# Designing a Minibinder Against an Alpha/Beta Fold Hydrolase

The target is an alpha/beta fold hydrolase from Pseudomonadota.

Target sequence: MEGIGRSLVAAGHKTNYHEAGQGEALFLLHGSGPGVSGWSNWARSMPAFSDKWRVIVPDIAGFGFTELKDDVKYDIKLWVAHLVDIMDALDIDQASFVGNSFGGALAIGLAVFAPERVKRLVLLGTPAGEFVQTAGLRGAWEYEPSLDNMRELMALFPLIRP

Starting binder, the first baseline: SREELIEELKELFDEANEVLEIMMKIERKLTDEWDELSEDEKNMLSFRYIQANKEFMKIRQRIIETAKKMQ

Every structure and every binding effect described here is computed, not measured in a laboratory.

## F13M

Problem: Phe13, in the binder's first helix, packs against the target's Ile76, Ile108, Gly109, Val112 and Phe113. This mutation swaps its aromatic ring for methionine's flexible chain. Could F13M cost the binder some of its grip on the target?

Solution: Yes, the predicted grip loosens, and the baseline stays as it was. Met13 is modelled against the same five target residues, so the contacts do not explain the loss.

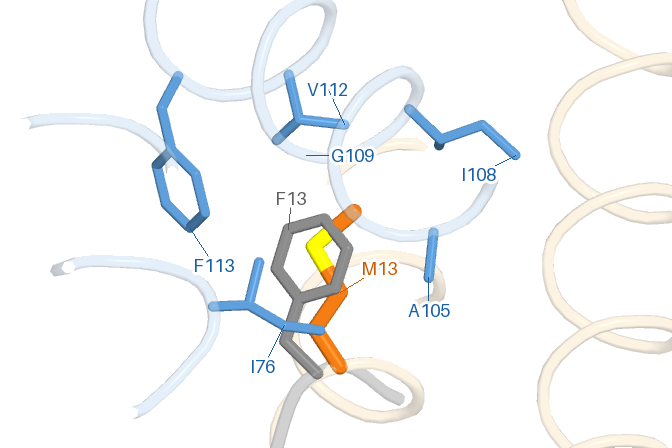
F13M in close-up, with the old side chain in gray, the new one in orange and target residues including Ile76, Ile108 and Phe113 in blue. In every panel, a dashed line is a polar contact in that particular model; only those that persist from model to model count as bonds in the text.

## L9M

Problem: Leu9 sits one helical turn before Phe13 and packs on the target's Val112. The mutation exchanges one hydrophobic side chain for another of similar size. Should I expect L9M to boost binding?

Solution: No, expect no real change in predicted binding; the baseline is kept. Met9 still meets Val112 and also reaches the target's Ile108. The likely reason for the near tie is that both side chains are greasy and flexible, so either suits this surface.

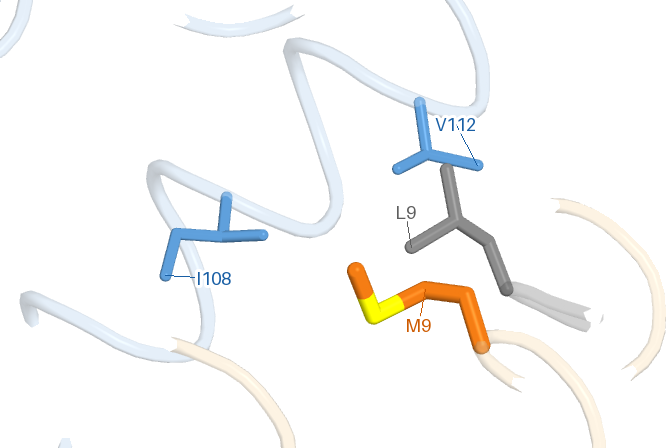
L9M in close-up, with the target's Ile108 and Val112.

## K10H with F13R

Problem: Two neighbours in helix 1 change together. Lys10 packs on the target's Phe113, while Phe13 covers Ile76, Ile108, Gly109, Val112 and Phe113. The first becomes histidine, the second arginine. Could you kindly advise me whether K10H with F13R weakens or strengthens the grip of this binder on the target?

Solution: It weakens it, by a large margin in the predictions, and the baseline is unchanged. The model cannot place either new side chain reliably, so no new contacts can be read. A charged arginine probably sits badly among mostly hydrophobic target residues, but the two mutations are not separated here.

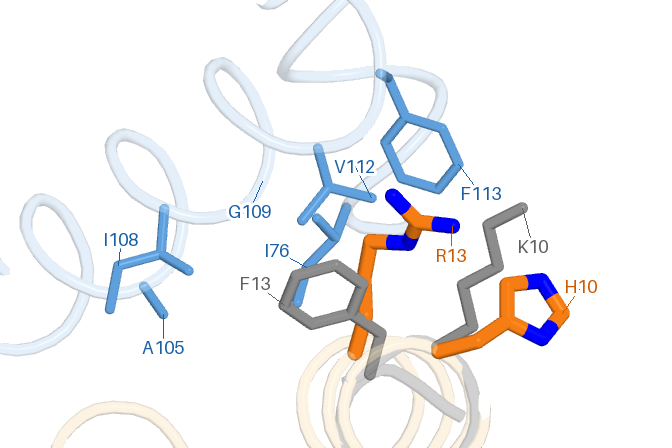
K10H and F13R laid onto the earlier design's pose, near the target's Ile76, Ile108, Val112 and Phe113.

## M24Y

Problem: Met24, midway along helix 1, packs on the target's Gly62, Phe63, Tyr74 and Trp79. The mutation puts a bulkier, more rigid aromatic ring in its place. What's the verdict on M24Y?

Solution: Unfavourable, with much weaker predicted binding. The baseline remains. Tyr24 has no trustworthy modelled position, so its contacts are unknown. One plausible reason is that the stiff ring cannot fit where the slim methionine did.

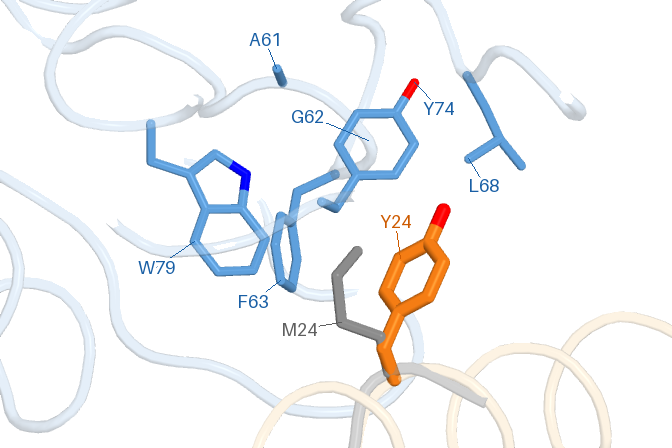
M24Y in close-up, with target residues including Gly62, Phe63, Tyr74 and Trp79.

## L20R

Problem: Leu20, in helix 1, packs on three hydrophobic target residues: Ile76, Trp79 and Phe102. The mutation introduces a long, positively charged side chain. Identify the impact of L20R on the binding strength of this binder.

Solution: Predicted binding strength decreases sharply, so the baseline keeps Leu20. The placement of Arg20 is too uncertain to describe. The likely problem is charge: arginine gives up favourable contact with water if it is pressed into a greasy patch.

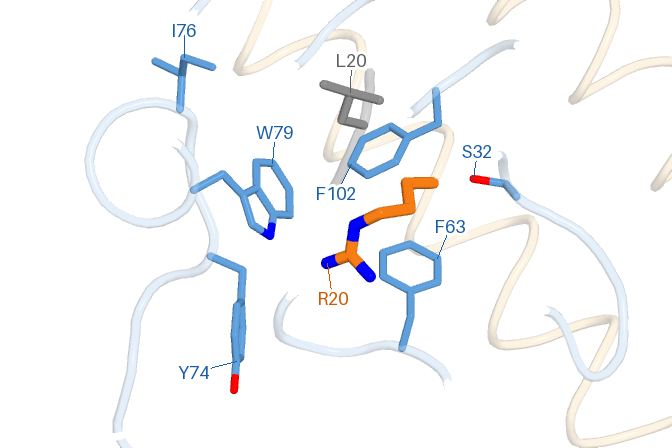
L20R in close-up, with target residues including Ile76, Trp79 and Phe102.

## D32H

Problem: Asp32, near the end of helix 1, makes no steady contact with the target. The mutation replaces its negative charge with a histidine ring. Could D32H cost the binder some of its grip on the target?

Solution: No, the predicted grip tightens, and D32H enters the baseline. His32 packs on the target's Leu68 and hydrogen-bonds to its Asp70. The binder also shifts: Arg28 gains hydrogen bonds to the backbone of Lys69 and Val72, while Glu27 loses its contacts with Gly33 and Pro34. A likely reason for the gain is that histidine can pair with Asp70, whereas another aspartate would tend to repel it.

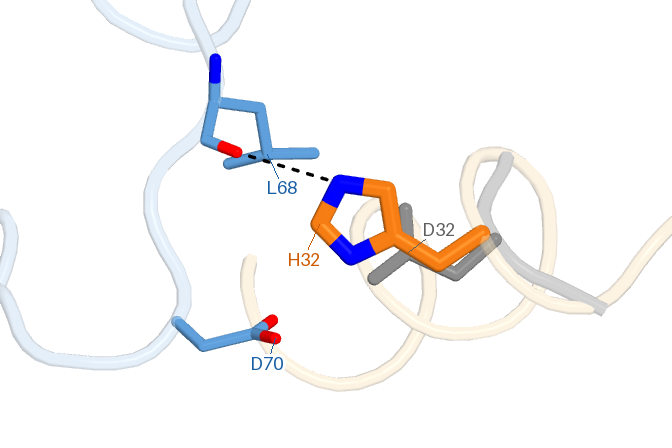
D32H, with the old binder laid onto the new pose, beside the target's Leu68 and Asp70.

## Y49F with N53Q

Problem: Both positions lie in helix 2. Tyr49 packs on the target's Gly33 and Pro34 and hydrogen-bonds to the backbone of Gly33; Asn53 hydrogen-bonds to Ser32. One mutation removes a hydroxyl, and the other lengthens an amide side chain. Should I expect Y49F with N53Q to boost binding?

Solution: No, expect a decline in predicted binding; the baseline stands. Phe49 still packs on Gly33, and now on Ser32, but its hydrogen bond is gone. Gln53 makes only slight contact with Ser32. The lost hydrogen bonds probably matter, though this mutant cannot say which mutation does more harm.

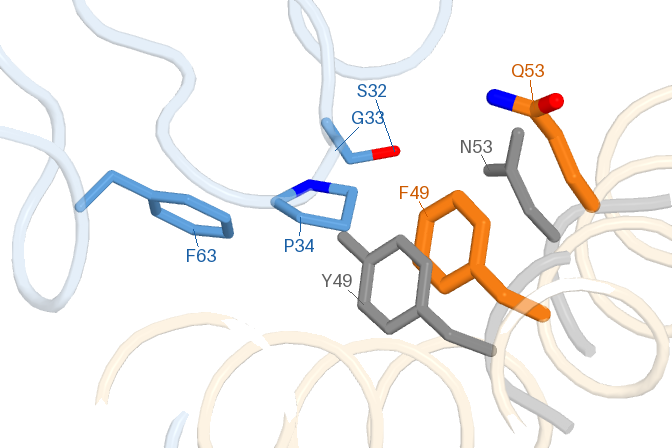
Y49F and N53Q in close-up, with the target's Ser32, Gly33, Pro34 and Phe63.

## R2D with L20V

Problem: Arg2, near the start of helix 1, has no steady target contact. Leu20 still packs on the target's Ile76, Trp79 and Phe102. The first becomes aspartate, and the second becomes the shorter valine. Could you kindly advise me whether R2D with L20V weakens or strengthens the grip of this binder on the target?

Solution: It weakens it severely, according to the predictions, and neither mutation is kept. Neither new side chain is placed with confidence. Valine may be too short to fill leucine's space, but R2D came with it, so the blame cannot be assigned.

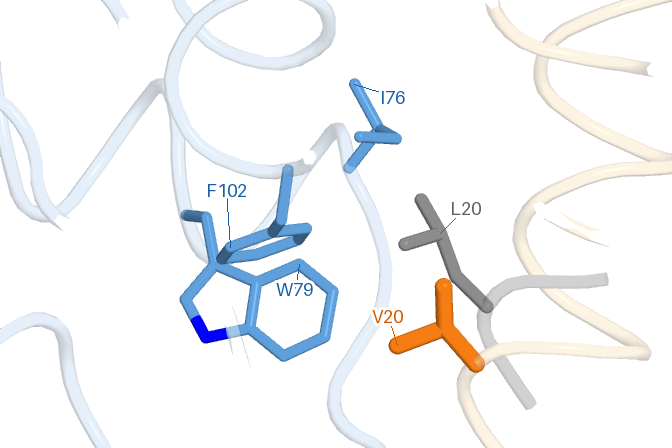
L20V in close-up, with the target's Ile76, Trp79 and Phe102.

## M24I

Problem: Met24 is tested again, still packed on the target's Gly62, Phe63, Tyr74 and Trp79. This time the replacement is also hydrophobic, but it is shorter and branched. What's the verdict on M24I?

Solution: Unfavourable, with far weaker predicted binding, so Met24 stays in the baseline. Ile24 keeps Phe63 and Trp79 but loses Gly62 and Tyr74. The pose shifts too, and His32 loses its hydrogen bond to Asp70. Isoleucine's shorter reach is a likely cause.

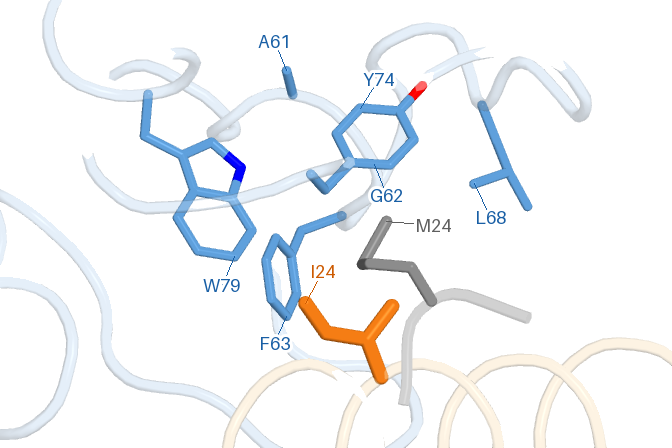
M24I in close-up, with target residues including Gly62, Phe63, Tyr74 and Trp79.

## Y49S

Problem: Tyr49 packs on the target's Gly33 and Pro34, with a hydrogen bond to the backbone of Gly33. Serine keeps a hydroxyl but has no ring. Identify the impact of Y49S on the binding strength of this binder.

Solution: Predicted binding strength decreases greatly, and the baseline is not altered. Ser49 makes only marginal contact with Gly33 and Pro34, and Arg28 loses its backbone hydrogen bonds as the pose moves. Serine is probably just too small to replace the tyrosine.

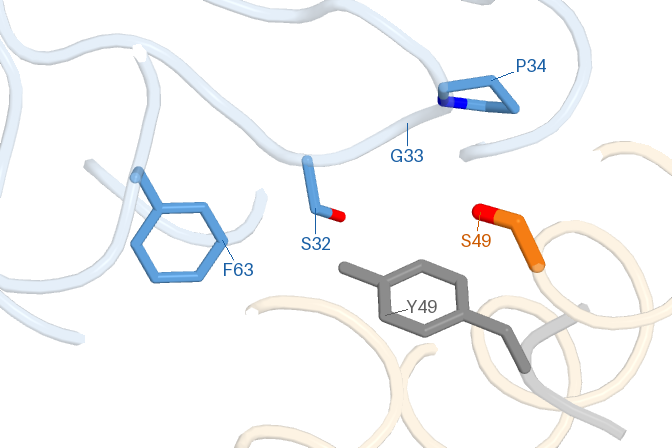
Y49S in close-up, with the target's Ser32, Gly33, Pro34 and Phe63.

## M57E

Problem: Met57, in helix 2, packs on the target's Ser101. The mutation trades a hydrophobic side chain for a negatively charged one. Could M57E cost the binder some of its grip on the target?

Solution: No, the predicted grip tightens, and M57E joins D32H in the baseline. Glu57 hydrogen-bonds to Ser101 and packs on Ala128, although Arg60 loses its hydrogen bond to the backbone of Leu124. The gain probably reflects polarity: glutamate is a much better hydrogen-bonding partner for serine than methionine is.

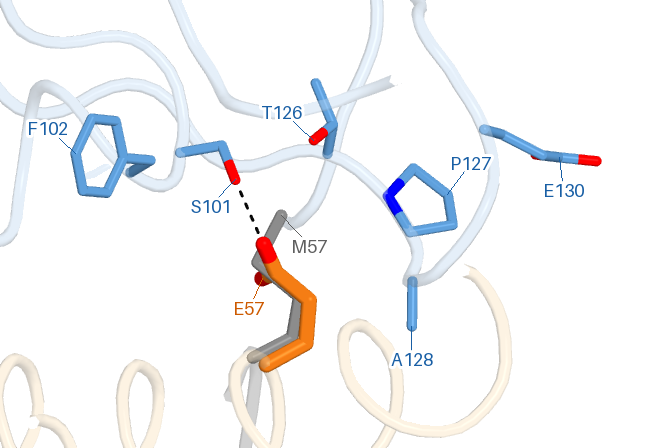
M57E in close-up, with target residues including Ser101, Ala128 and Glu130.

## L20G

Problem: Leu20 returns, packed as before on the target's Ile76, Trp79 and Phe102. Glycine removes the side chain altogether. Should I expect L20G to boost binding?

Solution: No, expect a steep decline in predicted binding; the baseline holds on to Leu20. The model gives no dependable position for Gly20. With no side chain, it probably leaves the hydrophobic patch unfilled.

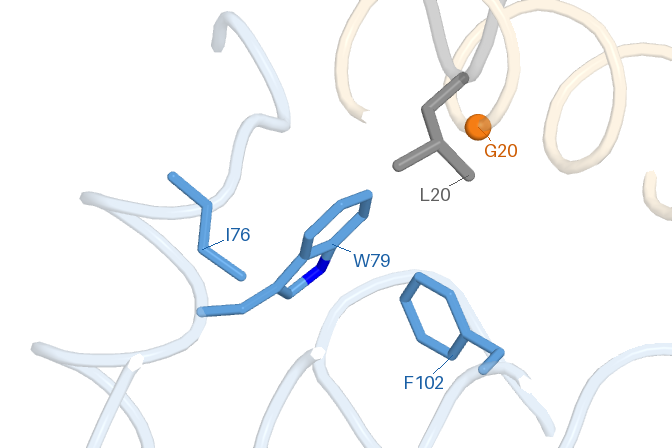
L20G in close-up, with the target's Ile76, Trp79 and Phe102.

## F13Y

Problem: Phe13 still packs on the target's Ile76, Ile108, Gly109, Val112 and Phe113. Tyrosine keeps the ring and adds a hydroxyl. Could you kindly advise me whether F13Y weakens or strengthens the grip of this binder on the target?

Solution: It weakens it considerably in the predictions, so the baseline is unchanged. Tyr13 gains hydrogen bonds to the backbone of Ala105 and Gly109, but loses its packing on Ile108 and Val112. Nearby, Leu9 also loses Ile108. The added polar group probably costs more in this hydrophobic setting than its hydrogen bonds return.

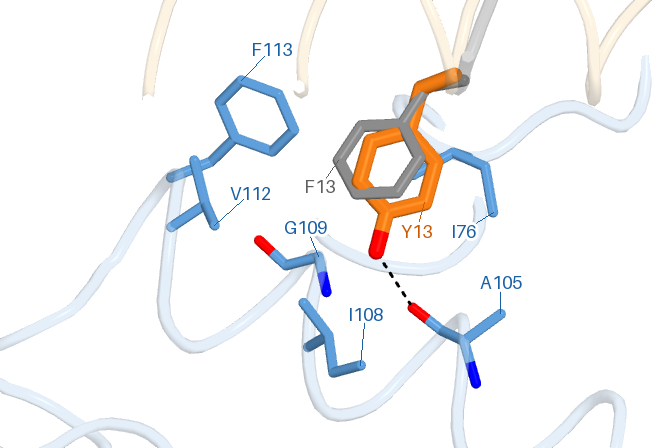
F13Y in close-up, with target residues including Ala105, Ile108, Gly109 and Val112.

## K54D

Problem: Lys54, in helix 2, packs on the target's Ala128. The mutation replaces a long, positive side chain with a short, negative one. What's the verdict on K54D?

Solution: Unfavourable, with weaker predicted binding; Lys54 remains in the baseline. Asp54 has no steady target contact. Elsewhere, Lys68 gains a salt bridge with the target's Glu130, yet the design still ranks lower. The shorter side chain probably cannot reach Ala128.

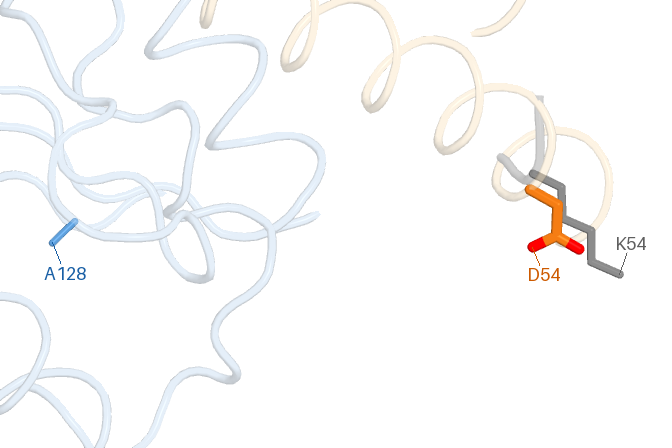
K54D in close-up, with the target's Ala128.

## R60Y

Problem: In the current baseline, Arg60 of helix 2 packs only on the target's Ser101. The mutation replaces its charge with an aromatic ring bearing a hydroxyl. Identify the impact of R60Y on the binding strength of this binder.

Solution: Predicted binding strength increases, and R60Y is carried forward. Tyr60 packs on Ser101, Gly104 and Ala105, and hydrogen-bonds to the backbone of Leu124. The likely advantage is that tyrosine offers both a broad packing surface and a polar group.

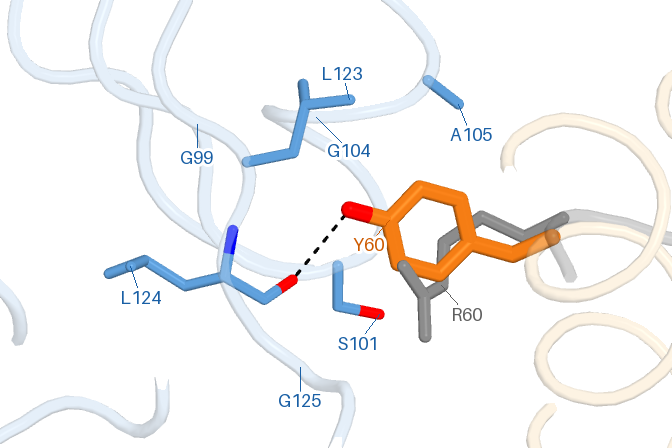
R60Y in close-up, with target residues including Ser101, Gly104, Ala105 and Leu124.

## F13L with R28V

Problem: Phe13 has its familiar five target contacts. Arg28 packs on the target's Leu68 and Asp70, forms a salt bridge with Asp70, and hydrogen-bonds to the backbone of Lys69 and Val72. Both become smaller hydrophobic residues. Could F13L with R28V cost the binder some of its grip on the target?

Solution: No, the predicted grip tightens, and both mutations enter the baseline. Leu13 keeps only Ile76 and Ile108, and Val28 keeps only Leu68. After a shift in pose, Glu27 packs on Gly33 and Pro34, and Tyr60 adds Leu124. These gains look modest beside the losses, so the contacts do not fully explain the result, and neither mutation can claim the credit.

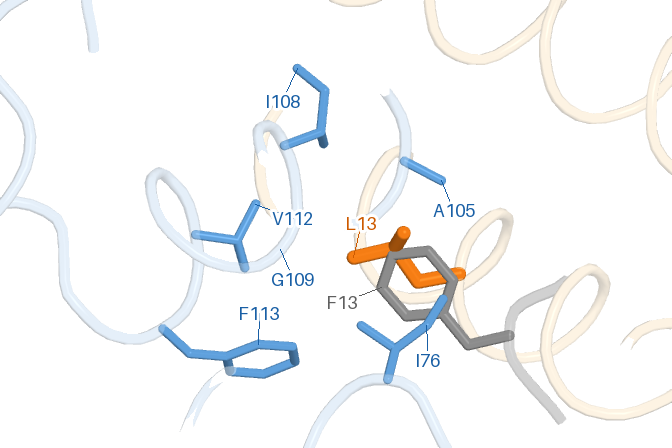
F13L in close-up, with target residues including Ile76, Ile108, Val112 and Phe113.

## Y60V

Problem: Tyr60 now packs on the target's Ser101, Gly104, Ala105 and Leu124, and hydrogen-bonds to the backbone of Leu124. Valine is smaller and has no polar group. Should I expect Y60V to boost binding?

Solution: No, expect a decline in predicted binding; the baseline keeps Tyr60. Val60 packs only on Ser101. Losing both the ring and the hydroxyl is the probable reason.

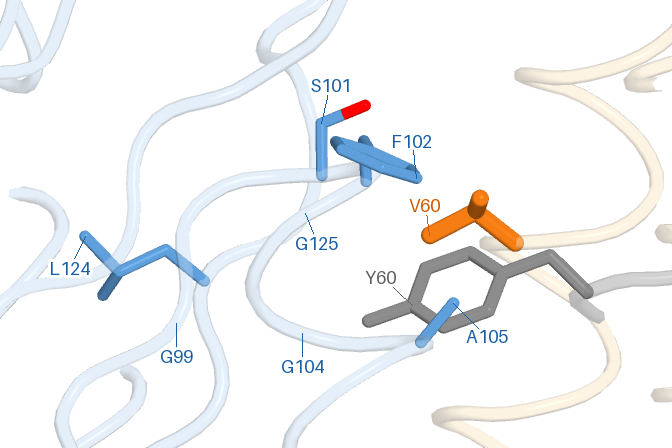
Y60V in close-up, with target residues including Ser101, Gly104, Ala105 and Leu124.

## The final design

The overall best is the baseline carrying F13L, R28V, D32H, M57E and R60Y. It is predicted to bind far better than the starting design.

Final sequence: SREELIEELKELLDEANEVLEIMMKIEVKLTHEWDELSEDEKNMLSFRYIQANKEFEKIYQRIIETAKKMQ

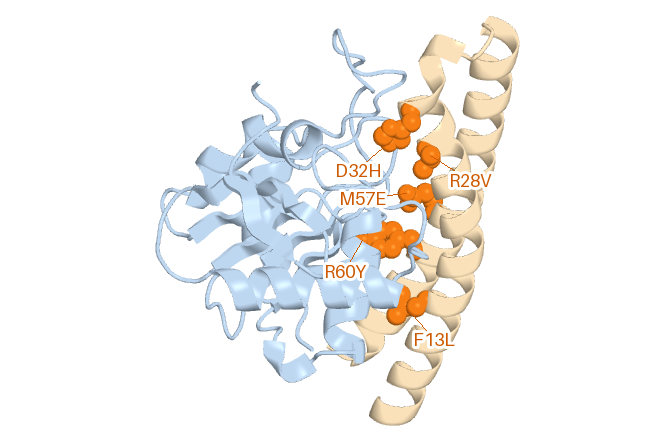
The whole final complex, with the target in pale blue, the binder in pale orange and the side chains that differ from the start as orange spheres.

## What this target wants from a binder

The predictions favor a hydrophobic stripe along helix 1. Position 20 wants leucine against Ile76, Trp79 and Phe102: arginine and glycine both fare far worse, as does valine, though valine was tested only alongside R2D. Position 24 wants methionine, since neither tyrosine nor isoleucine is an adequate substitute. Position 9 accepts leucine or methionine.

Position 13 is subtler. Methionine and tyrosine both lose to phenylalanine, and arginine fails in company with K10H. Leucine succeeds, but only as tested with R28V, so its own contribution remains open. At position 32, histidine is favored near Leu68 and Asp70.

Helix 2 needs side chains that combine reach with polarity. Tyrosine suits position 49, beside Gly33 and Pro34; serine is much worse, and phenylalanine is worse when paired with N53Q. Tyrosine also suits position 60, ahead of both arginine and valine. Glutamate is favored over methionine at position 57, near Ser101, and lysine over aspartate at position 54.

What to avoid, then, is charge or missing bulk at position 20, a polar group at position 13, and small replacements for the two tyrosines. Contact counts alone are a poor guide: F13M keeps its contacts and ranks lower, while F13L with R28V loses several and ranks higher.